A tyrosine sits on one helix of the target, with a phenylalanine close by on another, and together they form an aromatic patch flanked by charged side chains. The target is a type II toxin-antitoxin system RelE/ParE family toxin from Roseobacteraceae, and the design facing it is a helical minibinder of 85 residues.

Target sequence: MKPKRVTPAADEALAAIFDYINADNPEAAARYYSTALDTFFGLPDGFVPHRASDSLPEVIRALPVPGFGGYTLRIAILDDAVYLITALRPGLTDKMKDDRTLPGWDEV

Starting binder: DELKEAAKKIKKIIKKLKKALKNPGKPTKELKKVEKETKKEVSEILQEAEDAQLTGDGDEVKEYRDLLIEYHSLMAPLRKKIRAQ

Here is the predicted structure of the unmutated complex.
């Protein structure tokens, strides 16, 4: 089983999304946090999600967060580990998604 | 038993946050210090517990995740208290 690693940028992104949801719905914030991490840590060995962006390295993939429409995770599948790069809220342009992915990618 | 150790550390942090939130006379500077130090401690715990999260027992992982959720739930009102001062 390949190791799974969470970048500091991804931790901050998860916390920021938690805070955003928690302002109106604490129960949904808790579900989001648990679901996002369960989705990442539960990714099957050898499963390769869709490529996240034509403008980023091919190893960077996108995962939806089940039950949270428009919320996605950006991961990088490398030889040494699978990295959680960031988490994204709905309503971002493609450029904003890519720009928010780069800091976590730089920490790999 | 790395998840249980990480959970124990998060429980201590939760106690510190609850105490800080209940003390009406605490200076804003001290609250900011608590916030900054707590974020750093939690970041280190998260990194130390990564492998255990992958291989850990489902009940232990859930307990650890529930404690992290409680931590995040306390950080939001702490930041609000800092802003109000």
């Amino acid at each position: 089983m390949k190791p799974k690693r969470v970048t500091p940028a991804a931790d901050e992104a998860l916390a920021a999304i938690f805070d955003y949801i928690n302002a109106d719905n604490p129960e949904a914030a808790a579900r989001y946090y648990s679901t996002a991490l369960d989705t990442f840590f539960g990714l099957p060995d050898g499963f390769v999600p869709h490529r996240a962006s034509d403008s980023l390295p091919e190893v960077i993939r996108a995962l939806p967060v089940p039950g949270f429409g428009g919320y996605t995770l950006r991961i990088a599948i490398l030889d040494d580990a699978v990295y959680l790069i960031t988490a994204l809220r709905p309503g971002l342009t493609d450029k904003m998604k890519d720009d928010r992915t780069l800091p976590g990618w730089d920490e790999v | 038993d790395e998840l249980k150790e990480a959970a124990k550390k998060i429980k201590k942090i939760i106690k510190k946050l609850k105490k800080a939130l209940k003390n009406p006379g605490k200076p804003t500077k001290e609250l900011k210090k608590v916030e900054k130090e707590t974020k750093k401690e939690v970041s280190e715990i998260l990194q130390e517990a990564e492998d255990a999260q992958l291989t850990g027992d489902g009940d232990e992982v859930k307990e650890y995740r529930d404690l992290l959720i409680e931590y995040h739930s306390l950080m939001a009102p702490l930041r609000k208290k800092i802003r109000a001062q």

That tyrosine is the target's Tyr33, and its neighbor is Phe18. The binder's third helix lies across them, while its second helix meets the target's Phe41 and a short strand running from Lys4 to Val6. Every structure here is predicted, and every statement about binding is inferred from those models, with nothing measured.

Each round makes one or two replacements in the parent, meaning the best binder so far. The parent changes only when a variant improves on it.

## Round 1: Leu54

Binder Leu54 rests against the target's Met1, Lys4 and Phe41. What does Leu54→Ile do?

Prediction: The variant is expected to bind about as well as the parent, which stays. Isoleucine keeps Met1 and Lys4 but lets go of Phe41, which binder Glu50 now touches. The loss and gain may cancel.

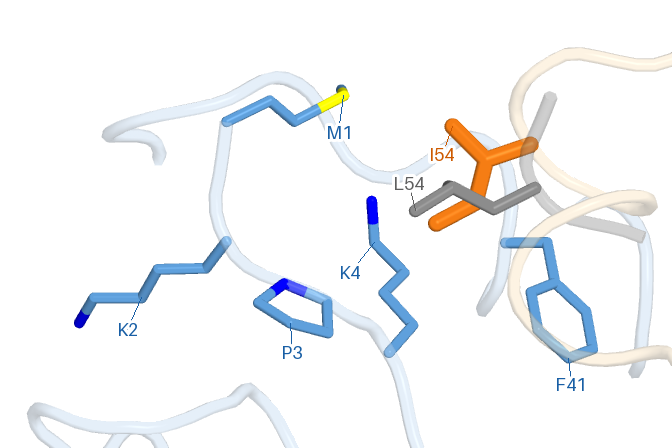
Leu54→Ile beside target Met1, Lys4 and Phe41, with the old side chain in gray, the new one in orange and target residues in blue. In every panel, a dashed line is a polar contact in that particular model; a bond that most other predictions lack is treated as absent in the text.

## Round 2: Ile69

On the third helix, binder Ile69 nestles among target Phe18, Ala30 and Tyr33. How does Ile69→Tyr fare in this aromatic company?

Prediction: A much weaker binder is expected. The complex has no reliable modelled arrangement, so there are no new contacts to read. Tyrosine may simply be too large for the space.

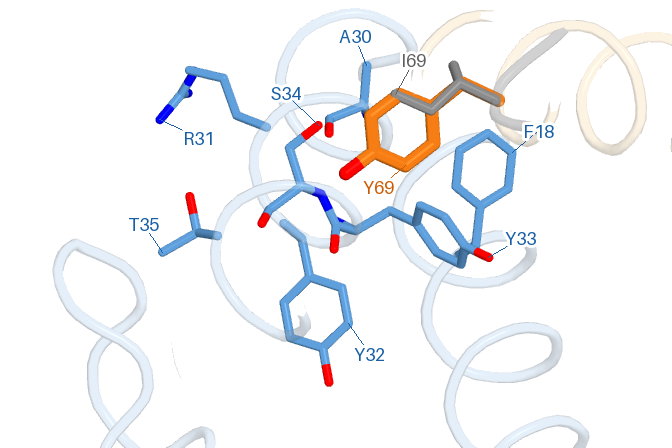
Ile69→Tyr laid onto the parent's pose, near target Phe18, Ala30 and Tyr33.

## Round 3: Leu68 and Arg79

Binder Leu68 leans on target Tyr33, and binder Arg79 forms a salt bridge with target Asp19. What follows from Leu68→Met + Arg79→Ala?

Prediction: The pair is expected to make a much weaker binder. Methionine still reaches Tyr33, but alanine has no lasting contact with the target. The missing salt bridge is a plausible cause, though the two replacements cannot be separated here.

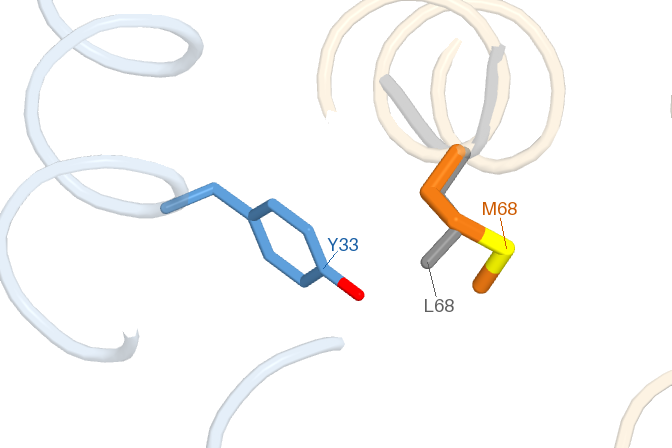
Leu68→Met next to target Tyr33.

## Round 4: Asp51

On the second helix, binder Asp51 pairs its negative charge with target Arg5. What happens with Asp51→Ile?

Prediction: This design is expected to be a weaker binder. Isoleucine makes no steady contact with the target, so it probably gives up a salt bridge for nothing in return.

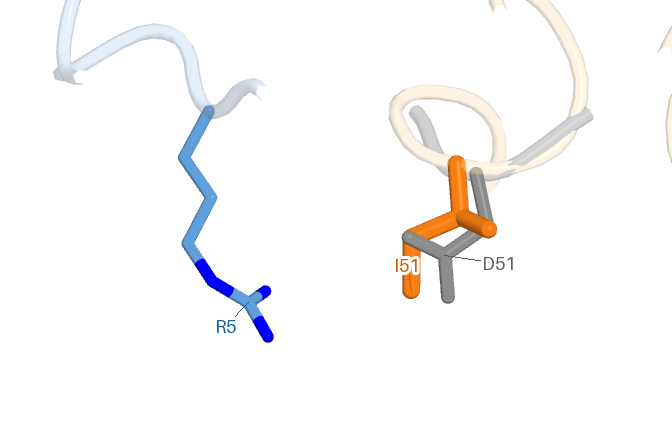
Asp51→Ile next to target Arg5.

## Round 5: Ile69 and Arg79

Binder Ile69 touches target Phe18, Ala30 and Tyr33, while binder Arg79 pairs with target Asp19. Where does Ile69→Tyr + Arg79→Glu lead?

Prediction: It is expected to give a much weaker binder, with no dependable placement on the target. Glutamate could repel Asp19, but the tyrosine alone already has a large predicted cost, so the charge reversal's share is unknown.

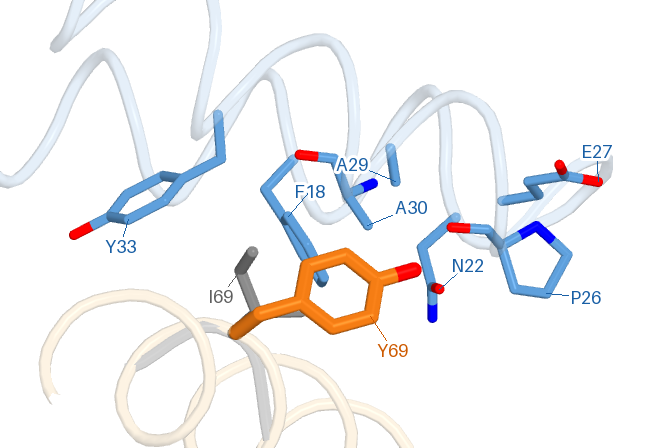
Ile69→Tyr overlaid on the parent's pose, with target Phe18, Asn22, Pro26, Ala30 and Tyr33.

## Round 6: Leu68

Binder Leu68 lies against target Tyr33. How does a ring do there, with Leu68→Phe?

Prediction: The result is expected to be a much weaker binder. Phenylalanine still meets Tyr33, but neighboring binder Ile69 loses touch with target Phe18. The larger side chain may disturb how the helix sits on the patch.

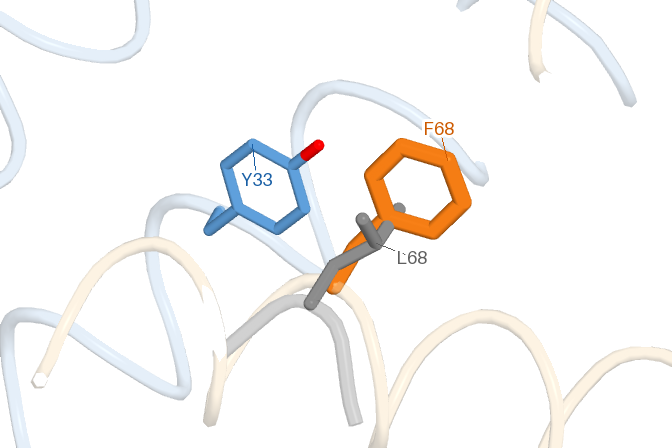
Leu68→Phe beside target Tyr33.

## Round 7: Gln53

Binder Gln53 is a polar residue lying against target Phe41. What comes of making it hydrophobic with Gln53→Leu?

Prediction: A weaker binder is expected. Leucine keeps the Phe41 contact, while binder Ile69 again parts from target Phe18. Leucine branches closer to the backbone than glutamine, and that shape may nudge the rest of the interface.

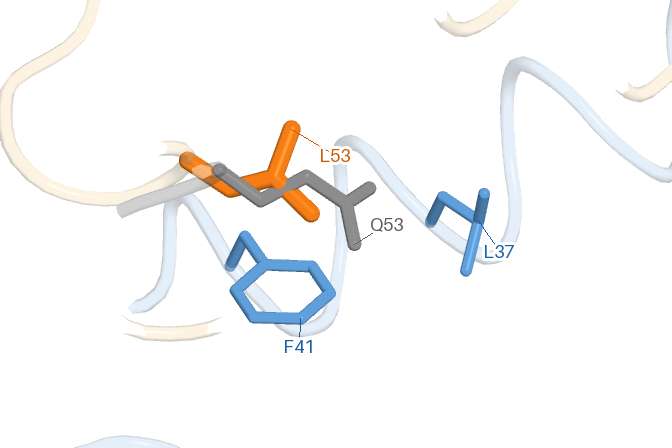
Gln53→Leu with target Leu37 and Phe41.

## Round 8: Lys40 and Ser73

Binder Lys40 has no steady partner on the target, and binder Ser73 only grazes target Phe18. What does Lys40→Glu + Ser73→Phe bring?

Prediction: The variant is expected to be a stronger binder, and both replacements enter the new parent. Phe73 settles against target Phe18, Asn22 and Pro26, whereas Glu40 still finds no partner. A ring covering surface that serine hardly reaches is the likelier explanation, but neither replacement is tested alone.

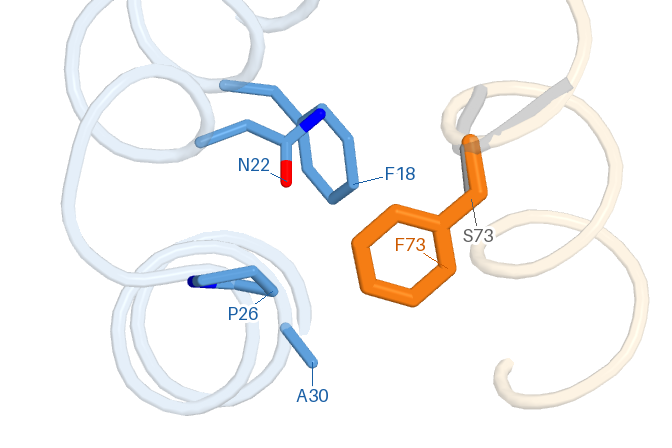
Ser73→Phe among target Phe18, Asn22, Pro26 and Ala30.

## Round 9: Ala76

One turn further along, binder Ala76 brushes target Asp19 and Asn22. With that acidic side chain nearby, what is the effect of Ala76→Arg?

Prediction: This is expected to be a much weaker binder than the new parent. No trustworthy pose emerges, so there is no evidence of a salt bridge. Arginine may need more room than this position offers.

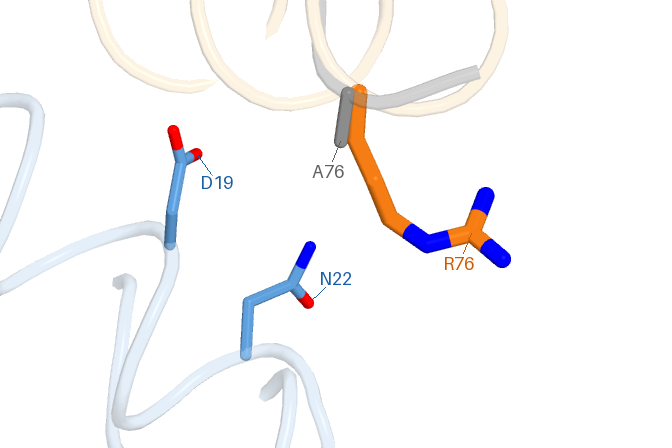
Ala76→Arg placed on the parent's pose, beside target Asp19 and Asn22.

## Round 10: Glu50

Binder Glu50 lies along target Arg5, forms a salt bridge with it, and hydrogen-bonds to the backbone of target Val6. How does Glu50→Arg change things?

Prediction: The reversal is expected to yield a much weaker binder. Arg50 still touches Arg5, but now puts two positive charges together, and binder Leu54 loses target Met1. Repulsion in place of the salt bridge and hydrogen bond is the likely cause.

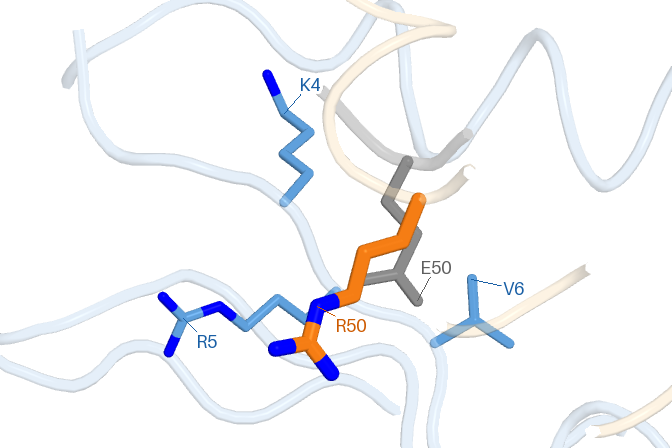
Glu50→Arg alongside target Lys4, Arg5 and Val6.

## Round 11: Ile69

In this parent, binder Ile69 still contacts target Phe18, Ala30 and Tyr33. What about a smaller residue, with Ile69→Ser?

Prediction: A much weaker binder is expected. Serine reaches only Ala30, and binder Leu46 loses its contact with target Asp11. A small polar group probably leaves the aromatic patch poorly covered.

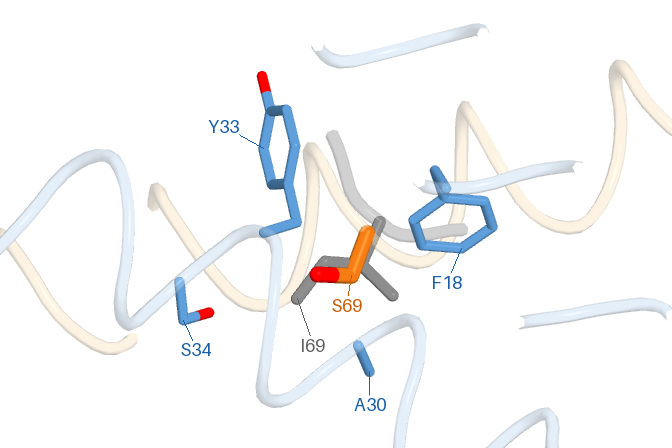
Ile69→Ser amid target Phe18, Ala30, Tyr33 and Ser34.

## Round 12: Ile69 again

Asparagine is closer in size to the binder isoleucine that sits among target Phe18, Ala30 and Tyr33. How does Ile69→Asn compare with the parent?

Prediction: It too is expected to be a much weaker binder. Asparagine touches only Tyr33, and the binder shifts on the target. Taken with tyrosine and serine, this suggests the position needs both moderate size and hydrophobic character.

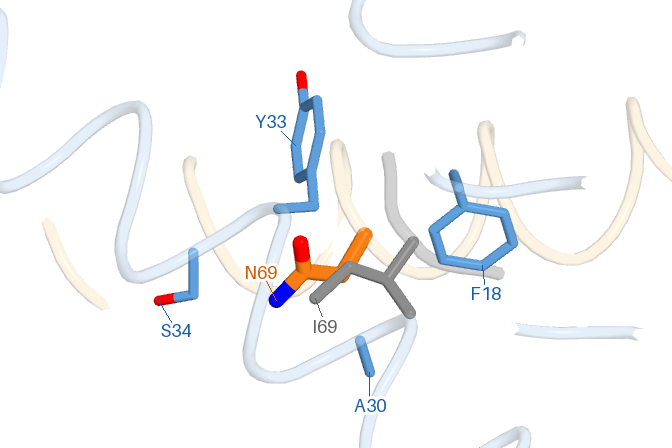
Ile69→Asn amid target Phe18, Ala30, Tyr33 and Ser34.

## Round 13: Gln53

Binder Gln53 rests on the ring of target Phe41. What does Gln53→Phe do with that partner?

Prediction: The design is expected to be a much weaker binder. The new ring touches target Leu37 as well as Phe41. Meanwhile binder Arg65 leaves Leu37 to contact and hydrogen-bond with target Ser34, and binder Ile69 loses target Phe18. As with leucine here, the local change seems to compromise the fit elsewhere.

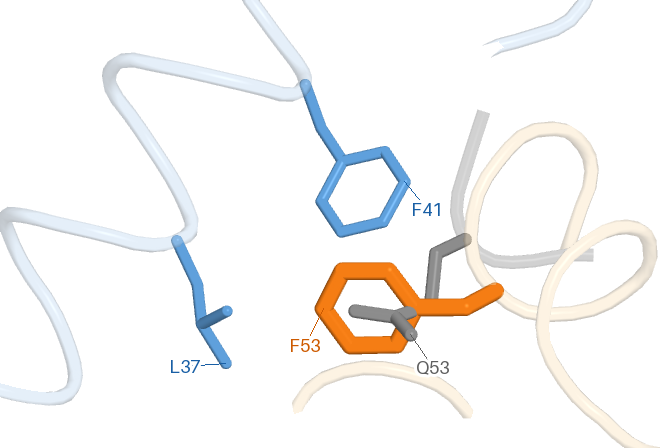
Gln53→Phe with target Leu37 and Phe41.

## Round 14: Leu68

Binder Leu68 still sits against target Tyr33. How does Leu68→Phe behave now that the parent carries Glu40 and Phe73?

Prediction: Once more, a much weaker binder is expected. The Tyr33 contact remains and nothing is lost elsewhere, so the contacts do not explain the result. The lost Phe18 contact in round 6 is therefore unlikely to be the whole story.

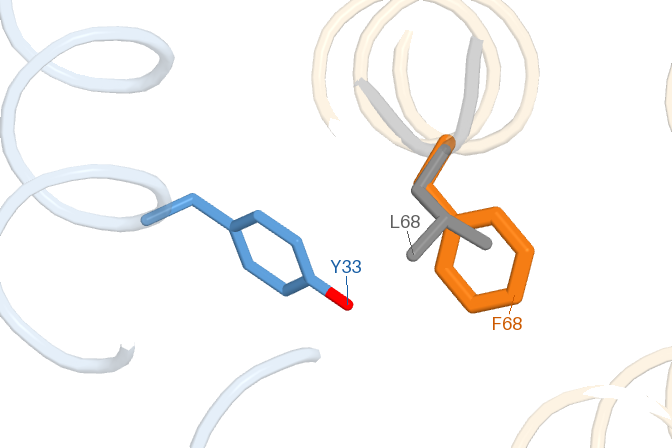
Leu68→Phe next to target Tyr33.

## Round 15: Arg65 and Leu68

Binder Arg65 lies over target Leu37 and forms a salt bridge with target Asp38, while binder Leu68 touches target Tyr33. What results from Arg65→Tyr + Leu68→Phe?

Prediction: Together they are expected to make a much weaker binder, whose position on the target is uncertain. Tyrosine cannot supply arginine's positive charge, but Phe68 is already costly alone, so the effect at position 65 is unresolved.

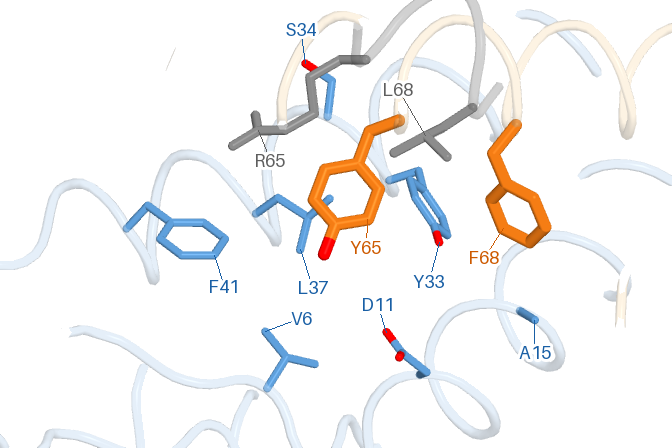
Arg65→Tyr + Leu68→Phe near target Tyr33, Ser34, Leu37 and Phe41.

## Round 16: Gln47

Back on the second helix, binder Gln47 makes only glancing contact with target Pro8. What happens when Gln47→Asn shortens it by one carbon?

Prediction: A stronger binder is expected, and it becomes the parent. Asn47 fits against target Arg5 and Val6 and hydrogen-bonds to the Val6 backbone, while binder Glu50 gives up that bond and its packing against Arg5. Binder Leu46 moves from target Asp11 to Val6 and Leu37, and binder Ser43 gains a hydrogen bond to Asp11. The shorter amide may let the whole helix seat better along the strand.

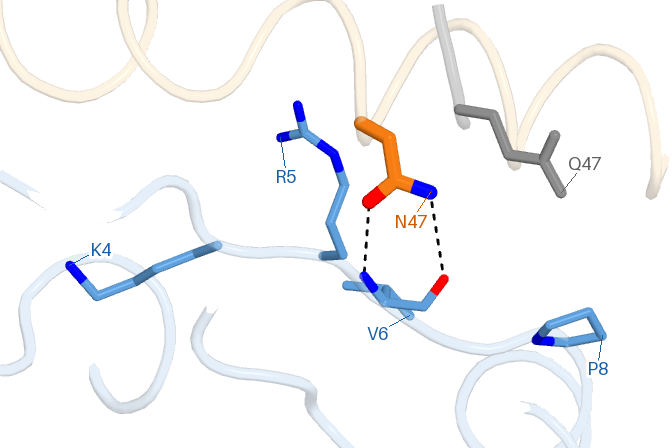
Gln47→Asn beside target Lys4, Arg5, Val6 and Pro8.

## Round 17: Gln53 and His72

Binder Gln53 touches target Phe41, and binder His72 tucks between target Ala15, Phe18 and Tyr33. How does Gln53→Glu + His72→Tyr turn out?

Prediction: This variant is expected to be a much weaker binder. Tyr72 keeps the histidine's partners, Glu53 only skims Phe41, and binder Leu46 loses target Leu37. Either a charge beside Phe41 or extra bulk at position 72 could be responsible.

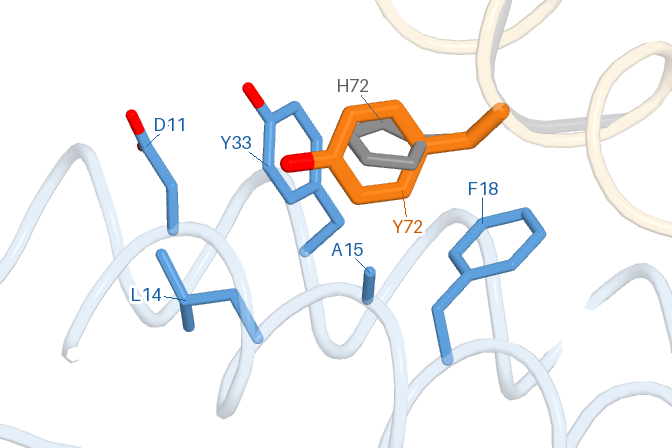
His72→Tyr among target Asp11, Leu14, Ala15, Phe18 and Tyr33.

## Round 18: His72

What does His72→Tyr do alone, where the binder's histidine meets target Ala15, Phe18 and Tyr33?

Prediction: Even alone, it is expected to produce a much weaker binder. The local partners stay, but the second helix's contacts change. Binder Glu50 regains target Arg5 and the Val6 backbone, and binder Asp51 pairs with Arg5. In exchange, binder Lys39 loses its salt bridge to target Glu12, Ser43 its bond to target Asp11, and Leu46 its contact with target Val6. The larger ring may tilt the binder.

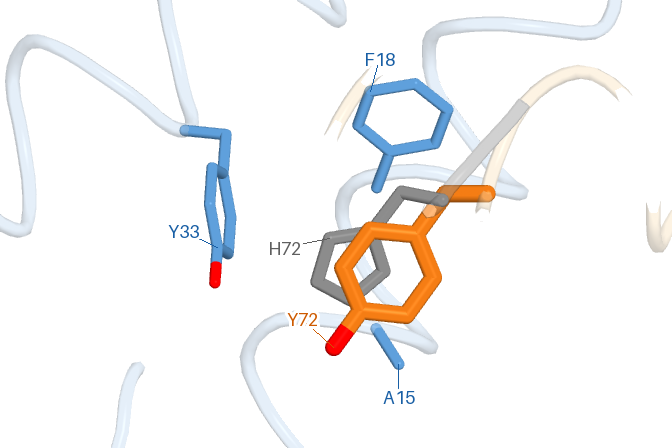
His72→Tyr with target Ala15, Phe18 and Tyr33.

## Round 19: Ser43

Binder Ser43 hydrogen-bonds to target Asp11. What is the effect of Ser43→Leu?

Prediction: The variant is expected to be a stronger binder, and the replacement is kept. Leucine cannot make the hydrogen bond, but it lies against target Val6, Pro8 and Asp11. Covering that surface probably outweighs a polar bond for which water can compete.

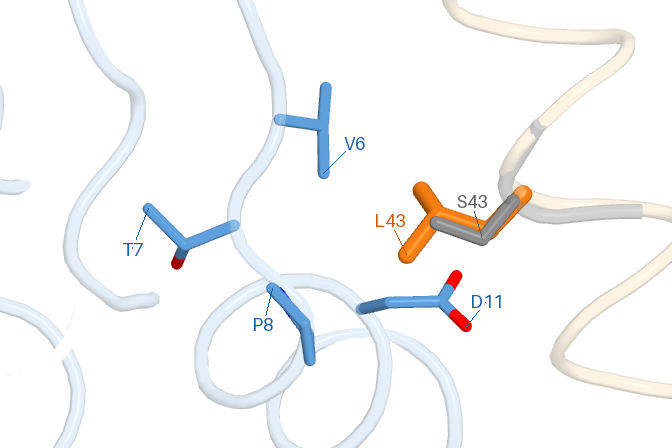
Ser43→Leu beside target Val6, Thr7, Pro8 and Asp11.

## The resulting design

The best design comes from round 19 and carries Lys40→Glu + Ser43→Leu + Gln47→Asn + Ser73→Phe. It is expected to be a much stronger binder than the starting design, and its interface is modelled with confidence.

Final binder: DELKEAAKKIKKIIKKLKKALKNPGKPTKELKKVEKETKEEVLEILNEAEDAQLTGDGDEVKEYRDLLIEYHFLMAPLRKKIRAQ

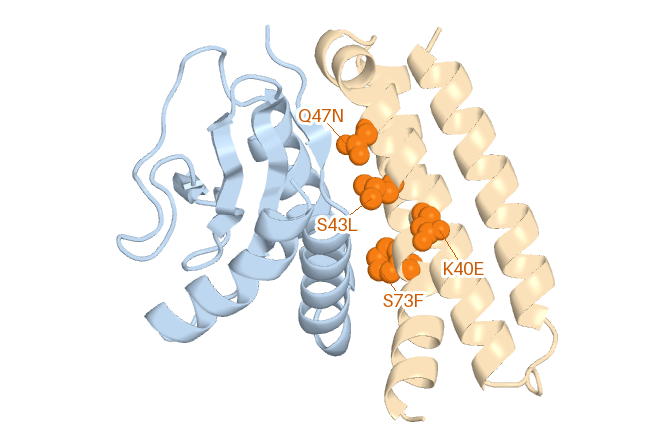
The whole final complex, with the target in pale blue, the binder in pale orange and side chains that differ from the start as orange spheres.

## What this target wants

On the target's aromatic patch, the predictions favor closely matched shapes: leucine at binder position 68, isoleucine at 69 and histidine at 72. Ile69 touches only target Ala30 in the final model, yet every alternative tried there is predicted to be much weaker. Position 73 has room for phenylalanine, which covers target Phe18, Asn22, Pro26 and Ala30, although its benefit is seen only together with binder Glu40.

Along the target's strand, they favor a hydrophobic side chain at binder position 43 and a short amide at 47 that can bond to the target's Val6 backbone. Binder Leu46, Glu50, Gln53 and Leu54 gather around target Phe41, with Glu50 also bonding to the backbone of target Lys4. Complementary charges complete the modelled interface: binder Lys39 with target Glu12, binder Arg65 with target Asp38, and binder Arg79 and Arg83 with target Asp19.

The predictions argue against larger aromatic side chains at binder positions 53, 68, 69 and 72, leucine at 53, small polar residues at 69 and arginine at 76. They also favor keeping the acids at 50 and 51, both tested while paired with target Arg5, and especially keeping positive charge away from position 50.